Designing a nanobody against a DUF4258 domain-containing protein from Rhodospirillales

The target is a DUF4258 domain-containing protein from Rhodospirillales.

Target sequence: MYEDEAETIRTMMRARARIIYSKHADRERMPEREITDRDVRTVLETCLEITQIRENDQGPVWSVEGHDLDGRRLRICVAVKARRNIVIVVTTIELK

Starting nanobody sequence: EVQLVESGGGLVQAGGSLRLSCVASGITLSNNLTAWYRQPPGNERDWVATIYRDETRYADSVKGRFTVSRDNAKNTLYLQMNSLEPEDTATYYCWDNRHDIWGQGTLVTVSS

Structure prediction before any mutation:
């Protein structure tokens, strides 16, 4: 549904976009599910699809979905700063 | 058209080896996240191994026995299966992440 945005995130990751993790993602969600920086990078680089874009107080948040290297399906919710080539990870979710 | 075709399955005795192939057409596998899954008779499809660029990962049940690899010139994904056990009996599928497509499967039967 959001294929243009999906290609944007893939292109940004090919250009080695900087990933910044929110406190919530880094200190809570990622340790709870044993999701690593490598898992996040894999899902963003190989983005299967973007399932939702929601507006919050600080701008749009993209729900990027894909698989990690261990066969898990993940959702990585990100704020994208395309001009600065920065991806901010807001939260991570392991899907069934 | 985009297609994945698995081959190399068959009957083998426990302790034996097989090499599965997955030939892709209509897409290039070289840098894609691609994987092998298997479906034992009467069970759900289980992840087996993943290859992405230079990285490989394996399910715990196959580590040290199975090796995934890719031949970019032949646009083919391989699964080398050694020290096979009856529990490895399943239909093996290859899968490509970018296009979310599956092959038709190849049956591996491991007898005691």
């Amino acid at each position: 549904m959001y294929e243009d945005e999906a290609e944007t995130i893939r292109t940004m990751m090919r250009a080695r976009a900087r990933i910044i993790y929110s406190k919530h993602a880094d200190r809570e969600r990622m340790p709870e599910r044993e999701i690593t920086d490598r898992d996040v990078r894999t899902v963003l680089e190989t983005c299967l699809e973007i399932t939702q874009i929601r507006e919050n107080d600080q701008g749009p948040v993209w729900s990027v979905e894909g698989h990690d290297l261990d066969g898990r399906r993940l959702r990585i919710c990100v704020a994208v700063k395309a001009r600065r080539n920065i991806v901010i990870v807001v939260t991570t979710i392991e899907l069934k | 058209e985009v297609q994945l075709v698995e081959s190399g399955g068959g009957l083998v005795q426990a302790g034996g080896s097989l090499r599965l192939s997955c030939v892709a057409s209509g897409i290039t596998l070289s840098n894609n996240l691609t994987a092998w899954y298997r479906q034992p008779p009467g069970n759900e499809r289980d992840w087996v191994a993943t290859i992405y660029r230079d990285e490989t990962r394996y399910a715990d049940s196959v580590k040290g026995r199975f090796t995934v690899s890719r031949d970019n010139a032949k646009n083919t994904l391989y699964l080398q299966m050694n020290s096979l056990e009856p529990e490895d009996t399943a239909t093996y599928y290859c899968w490509d992440n970018r296009h979310d497509i599956w092959g038709q499967g190849t049956l591996v039967t491991v007898s005691s």

Every structure and every verdict on binding below comes from computation; nothing here was measured in a laboratory.

The first mutant carries one replacement, L to V at position 33 in CDR1, counting residues sequentially along the chain. Against the parent, meaning the best design so far, it is predicted to destabilize the complex strongly. In the parent, the binder's L33 rests against the target's T46, a small contact between a greasy side chain and the methyl-bearing side of a threonine. With V33 the model no longer settles on a dependable placement, so there are no new contacts to read. V is also hydrophobic but shorter, so a likely reason is that it fills the space beside T46 less well. The parent stays as it was.

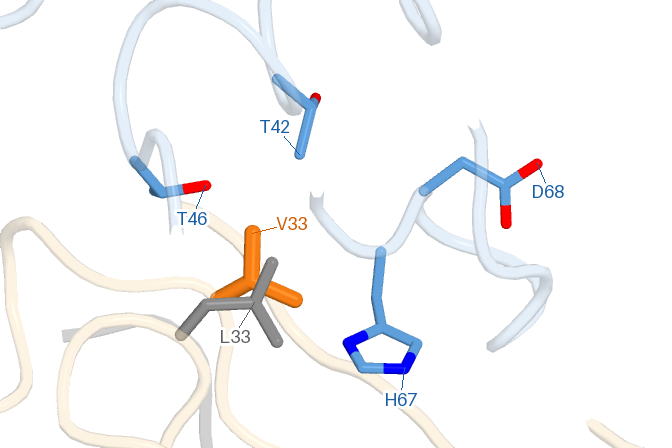
Replacement of L by V at position 33, with target residues T42, T46, H67 and D68; the old side chain is gray, the new one orange and the target's residues blue. Only one of the repeated predictions is pictured each time, with dashes for its possible hydrogen bonds; the discussion ignores those that don't recur across predictions.

The next mutant combines two replacements in CDR3, N to T at position 97 and R to L at position 98. The modelled interaction gets weaker, and the parent is kept. Before the change, the side chain of N97 hydrogen-bonds to the backbone of the target's T46, while R98 forms a salt bridge, a pairing of opposite charges, with the target's E3. R98 also lies along the target's R10, where two positive charges sit close together. The mutant's binding position is too uncertain to show what replaces these contacts. L cannot form a salt bridge, which probably costs something, but the pair was changed together and the loss cannot be divided between them.

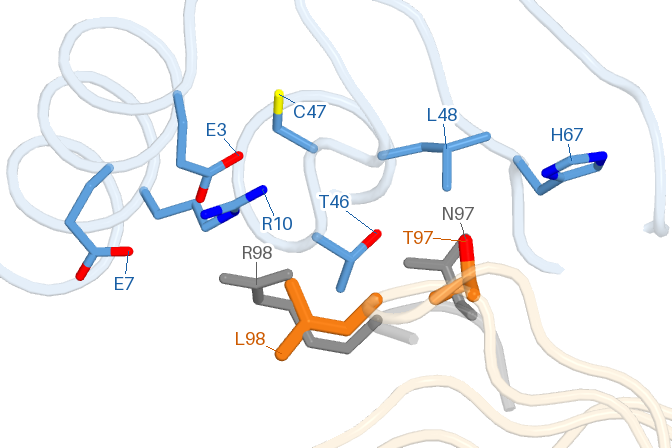
Replacements of N by T at position 97 and R by L at position 98, with target residues E3, E7, R10, T46, C47, L48 and H67.

Position 97 now changes alone, from N to M. This replacement, too, is predicted to destabilize the complex, by a plain margin, and is not carried forward. N97 had offered the target a polar amide, held by the backbone of T46. M is longer and has no group that forms a comparable hydrogen bond, which may be why it does poorly beside this polar stretch. The model gives no reliable view of where M97 would go.

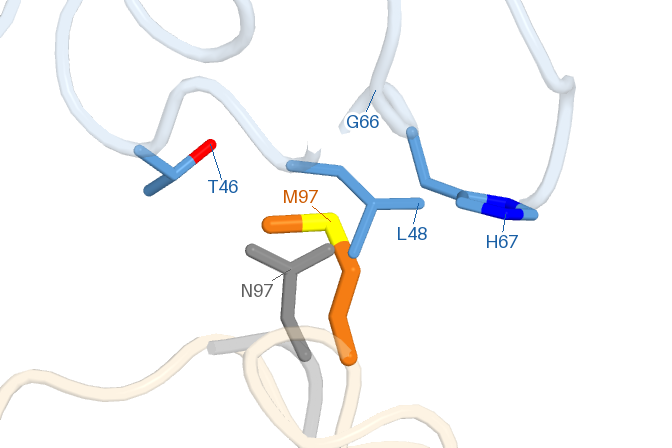
Replacement of N by M at position 97, with target residues T46, L48, G66 and H67.

The same position then goes from N to Q. This mutant is predicted to stabilize the complex, clearly enough to become the new parent. Q keeps the amide of N but carries it on a longer side chain. Where N97 had a single hydrogen bond to the backbone of T46, Q97 bonds to the target's T46 and H67, also reaches the backbone of H67, and lies against L48. The extra reach probably explains the gain. It comes even though R98, unchanged in sequence, loses its salt bridge with E3.

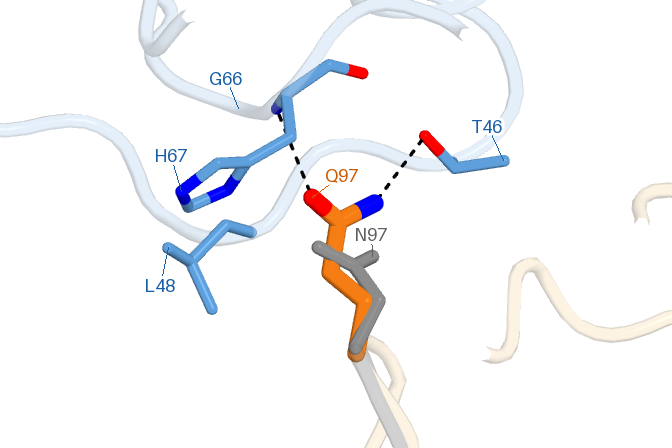
Replacement of N by Q at position 97, with target residues T46, L48, G66 and H67.

With Q97 in place, the next replacement is D to N at position 100, also in CDR3. The modelled interaction gets stronger again, and this mutant becomes the parent. D100 touches the target's L48, and N100 does the same, so the direct contact hardly changes. What differs is charge: D is negative and has no positive partner here, whereas N is neutral and nearly the same size. Placing a neutral group beside a hydrophobic leucine is plausibly easier. Nearby, Q97 now also rests against the target's G66 and H67.

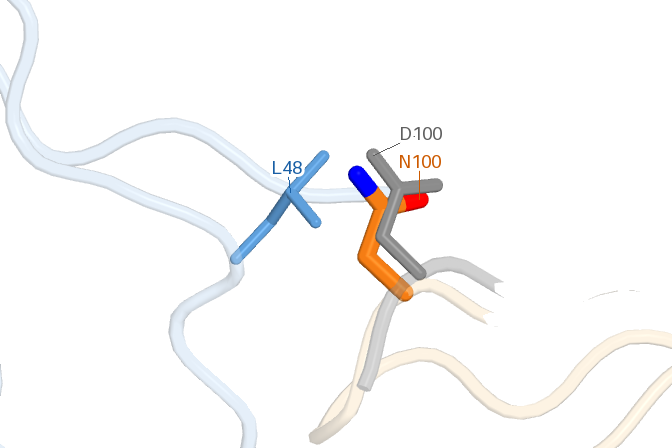
Replacement of D by N at position 100, with target residue L48.

Attention moves to CDR2 with a double mutant, Y to D at position 52 and R to V at position 57. It is predicted to destabilize the complex by a large margin, and the parent is retained. Y52 is a broad aromatic residue that covers the target's T42, T46 and L69 and hydrogen-bonds to E45. R57 lies along L69 and forms a salt bridge with D70, although its charge is also close to that of the target's R38. D at position 52 would bring a negative charge toward the negative E45, a likely source of repulsion. Because V57 arrives at the same time and the mutant has no trustworthy pose, the two effects stay entangled.

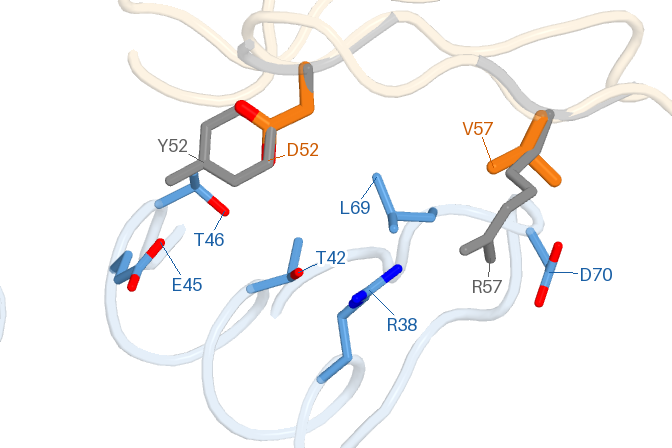
Replacements of Y by D at position 52 and R by V at position 57, laid onto the earlier design's pose, with target residues R38, T42, E45, T46, L69 and D70.

Another double mutant pairs Y to N at position 52 with R to G at position 98. The modelled interaction gets weaker, so neither replacement is kept. This time the contacts can be read. N52 only grazes T42, T46 and L69, and the hydrogen bond with E45 is gone. At position 98, the parent's R pairs with the target's E7; G98 has no side chain to do so, but its own backbone hydrogen-bonds to R10. Losing the aromatic surface of Y52 probably hurts, though the share due to G98 is unknown.

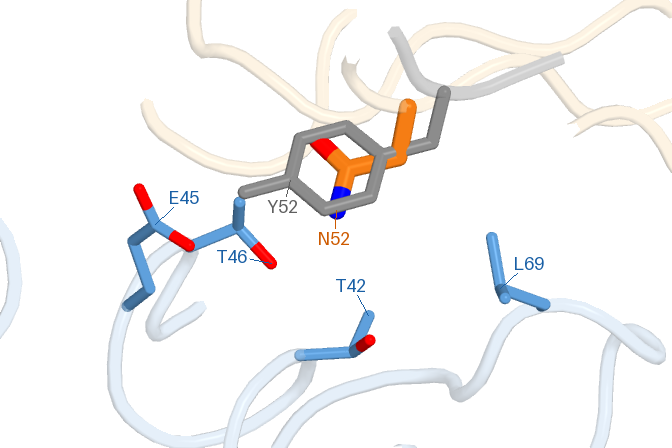
Replacement of Y by N at position 52, with target residues T42, E45, T46 and L69.

Back in CDR3, Q becomes Y at position 97. The predicted effect is strongly destabilizing, and Q97 remains in the parent. Q97 combines hydrogen bonds to T46 and H67 with close contact to L48 and G66. Y could still form a hydrogen bond, but it brings a bulky ring in place of a slim amide. That bulk may be hard to fit here; the model finds no settled arrangement that would confirm it.

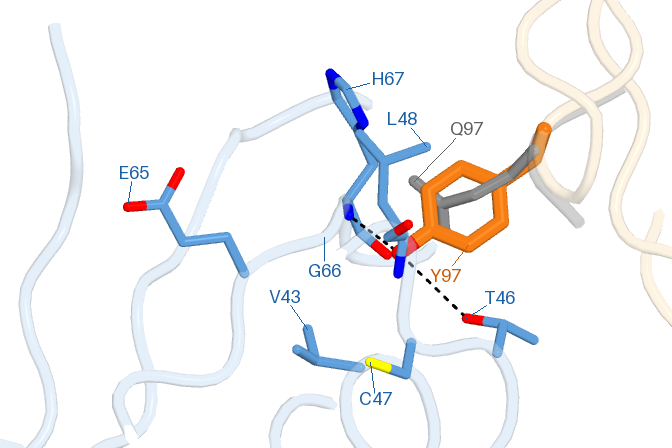
Replacement of Q by Y at position 97, with target residues V43, T46, C47, L48, E65, G66 and H67.

At position 57, R is replaced by G. The predicted strength stays about the same, and the parent is unchanged. This is surprising at first, since G57 gives up the salt bridge with D70 and keeps only a faint touch on L69. T50 also loses its hydrogen bond to the backbone of L69. On the other side of the ledger, the positive charge near R38 disappears, and the binder's W47 now leans on L69. These changes may roughly cancel, but the contacts do not prove it.

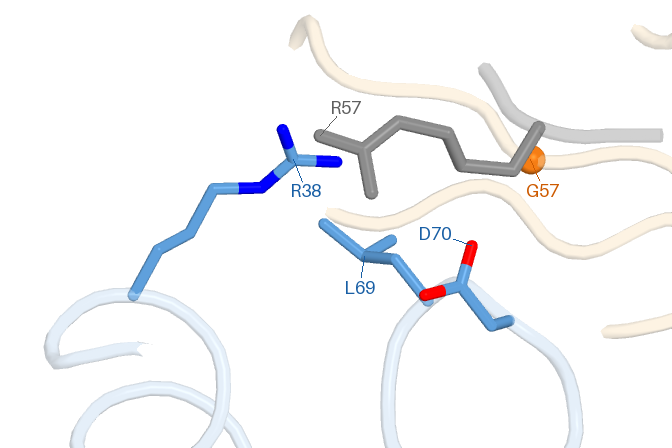
Replacement of R by G at position 57, with target residues R38, L69 and D70.

The same residue is then changed from R to Q. Here the modelled interaction gets weaker, and R57 stays. Q57 still lies against L69, but it is neutral and has no salt bridge with D70. That loss alone cannot be the explanation, because G57 loses the same bridge without a predicted penalty. The contacts leave the difference between Q and G unexplained.

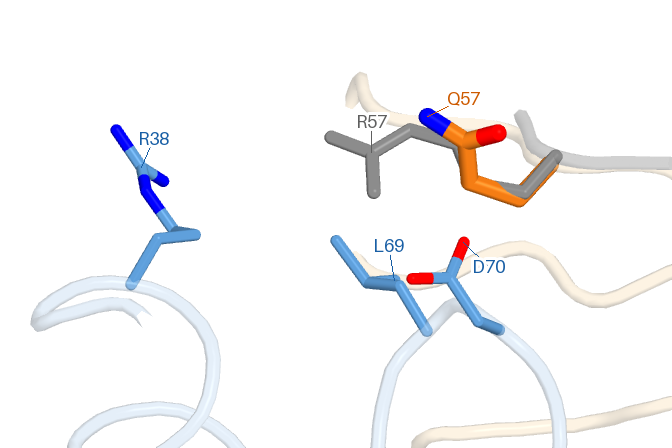
Replacement of R by Q at position 57, with target residues R38, L69 and D70.

A further CDR2 mutant has T to L at position 50 and R to K at position 57. It is predicted to destabilize the complex severely, and the parent carries on. T50 is small and polar: it touches L69 and hydrogen-bonds to that residue's backbone. L is larger and cannot make that bond, which is a plausible problem. K57 keeps the positive charge of R, but with both positions altered and no dependable pose, its own effect cannot be judged.

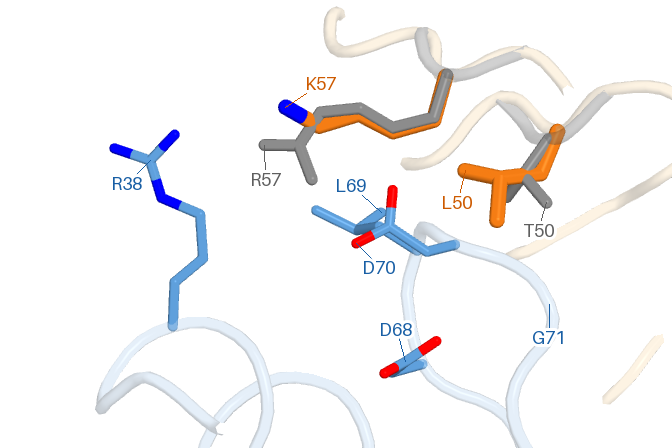
Replacements of T by L at position 50 and R by K at position 57, laid onto the earlier design's pose, with target residues R38, D68, L69, D70 and G71.

Next comes E to D at position 55 in CDR2. The prediction is essentially level with the parent, which therefore stays in place. E55 forms a salt bridge with the target's R38 and touches L69, and D55 does both as well. D has the same negative charge on a shorter side chain, so the even result fits the preserved contacts.

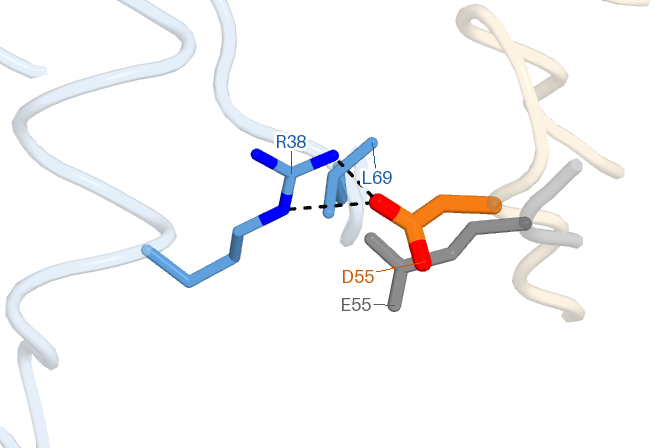
Replacement of E by D at position 55, with target residues R38 and L69.

Position 50 is tested by itself with T to Q. This mutant is predicted to destabilize the complex by a wide margin, and T50 is kept. Unlike L, Q is polar and able to hydrogen-bond, so polarity alone does not seem to be enough. Q is considerably larger than T, and limited room beside L69 is a reasonable inference, though the model offers no firm placement for Q50.

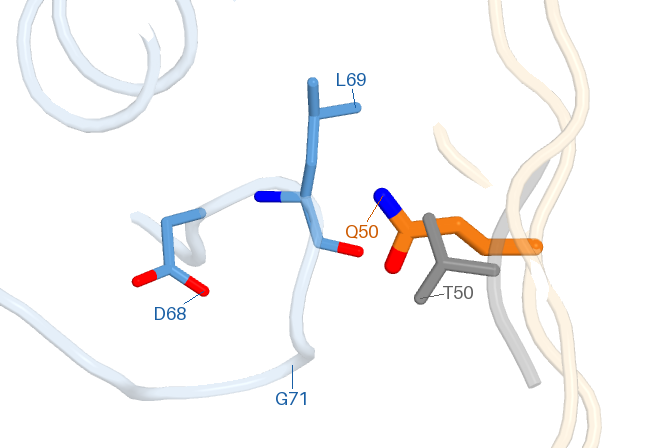
Replacement of T by Q at position 50, with target residues D68, L69 and G71.

CDR3 returns with Q to R at position 97. The modelled interaction gets much weaker, and Q97 stays. R is long and can hydrogen-bond, yet it adds a positive charge where the parent has a neutral amide meeting T46, H67 and the backbone of H67. That charge, or the added size, may be poorly accommodated, but no reliable contacts are available to decide.

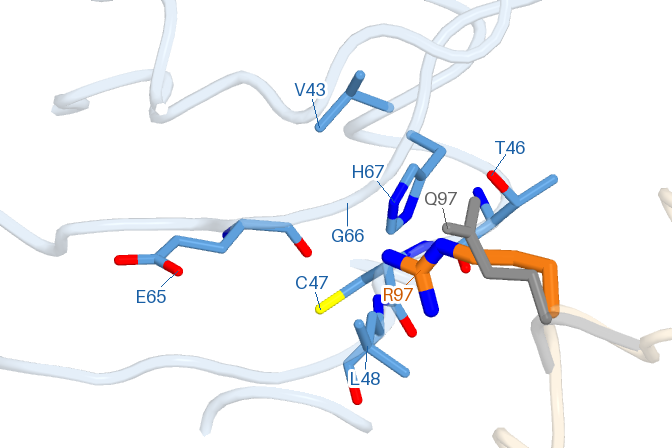
Replacement of Q by R at position 97, laid onto the earlier design's pose, with target residues V43, T46, C47, L48, E65, G66 and H67.

The following mutant joins E to D at position 55 with R to N at position 98. It is predicted to stabilize the complex, plainly so, and both replacements enter the new parent. D55 again holds R38 and touches L69. R98 had a salt bridge with E7 but sat near the like-charged R10; N98 gives up the bridge, rests against T46 and hydrogen-bonds to R10 through its own backbone. Removing that like charge may help. Since D55 alone made no real difference, the gain points to N98, alone or in combination with D55.

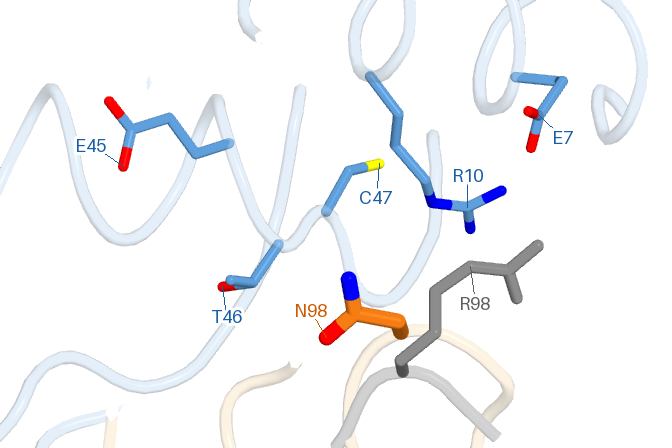
Replacement of R by N at position 98, with target residues E7, R10, E45, T46 and C47.

In CDR1, L becomes Y at position 33. The predicted strength is about equal to the parent's, so L33 is retained. Y33 gains a good deal: it touches T42, T46, H67 and D68 and hydrogen-bonds to the backbone of D68. But T50 loses both its contact with L69 and its hydrogen bond there, and N98 loses its backbone bond to R10. New contacts bought at the expense of old ones probably explain the lack of net gain.

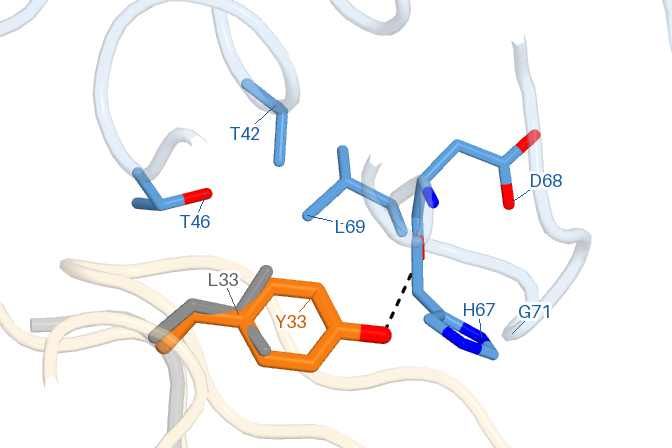
Replacement of L by Y at position 33, with target residues T42, T46, H67, D68, L69 and G71.

Finally, H is replaced by Y at position 99 in CDR3. The mutant is predicted to destabilize the complex, and H99 stays. Neither H99 nor Y99 has a steady contact with the target. The visible change is next door, where N98 loses its backbone hydrogen bond to R10. The Y33 mutant lost that bond too without falling behind, so this is at most part of the answer.

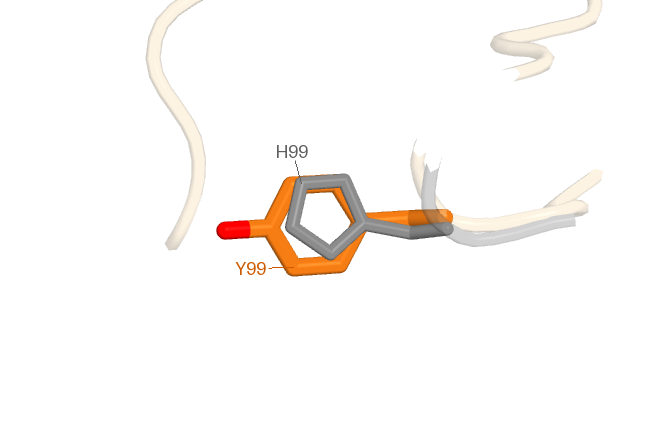
Replacement of H by Y at position 99, with no target residue close enough to be drawn.

The best design overall is therefore the parent that entered this last comparison, carrying Q97, N100, D55 and N98. Its predicted binding is far stronger than that of the starting nanobody.

Final nanobody sequence: EVQLVESGGGLVQAGGSLRLSCVASGITLSNNLTAWYRQPPGNERDWVATIYRDDTRYADSVKGRFTVSRDNAKNTLYLQMNSLEPEDTATYYCWDQNHNIWGQGTLVTVSS

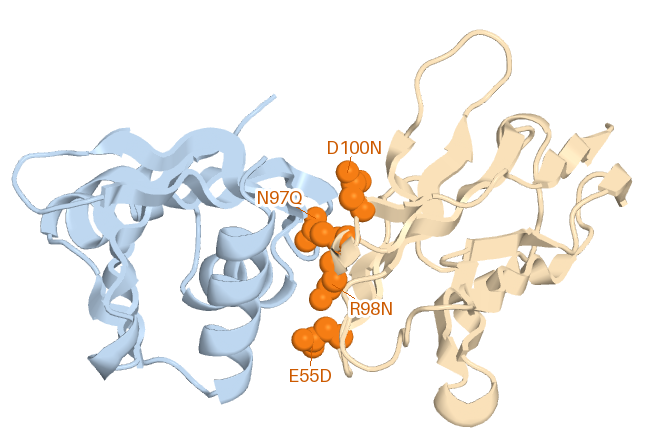
The whole final complex, with the target pale blue, the binder pale orange and the side chains that differ from the start shown as orange spheres.

Taken together, the predictions favor a binder that meets this target with close-fitting, mostly uncharged side chains and a few well-placed charges. At position 97, they favor the long, neutral amide of Q, which serves T46, H67 and L48; M, Y and R all do worse. At position 50, they favor a small polar T beside L69 and advise against the larger Q, and probably L. Position 52 appears to want the broad aromatic Y over T42, T46 and L69, although both of its alternatives came with a second change. Position 55 needs an acid for R38, and D or E serves. Near R10, N at position 98 looks better than R, with the caution that it was never tried alone. At position 100, neutral N is preferred to D beside L48. Position 33 favors L over V, while Y merely trades contacts. Position 57 is less clear: R and G come out level, Q worse. W47, against D70 and G71, and W95, against L48 and H67, also help form the interface, but neither was varied. The broader lesson is to check what a new contact displaces, and to watch even residues that do not touch the target.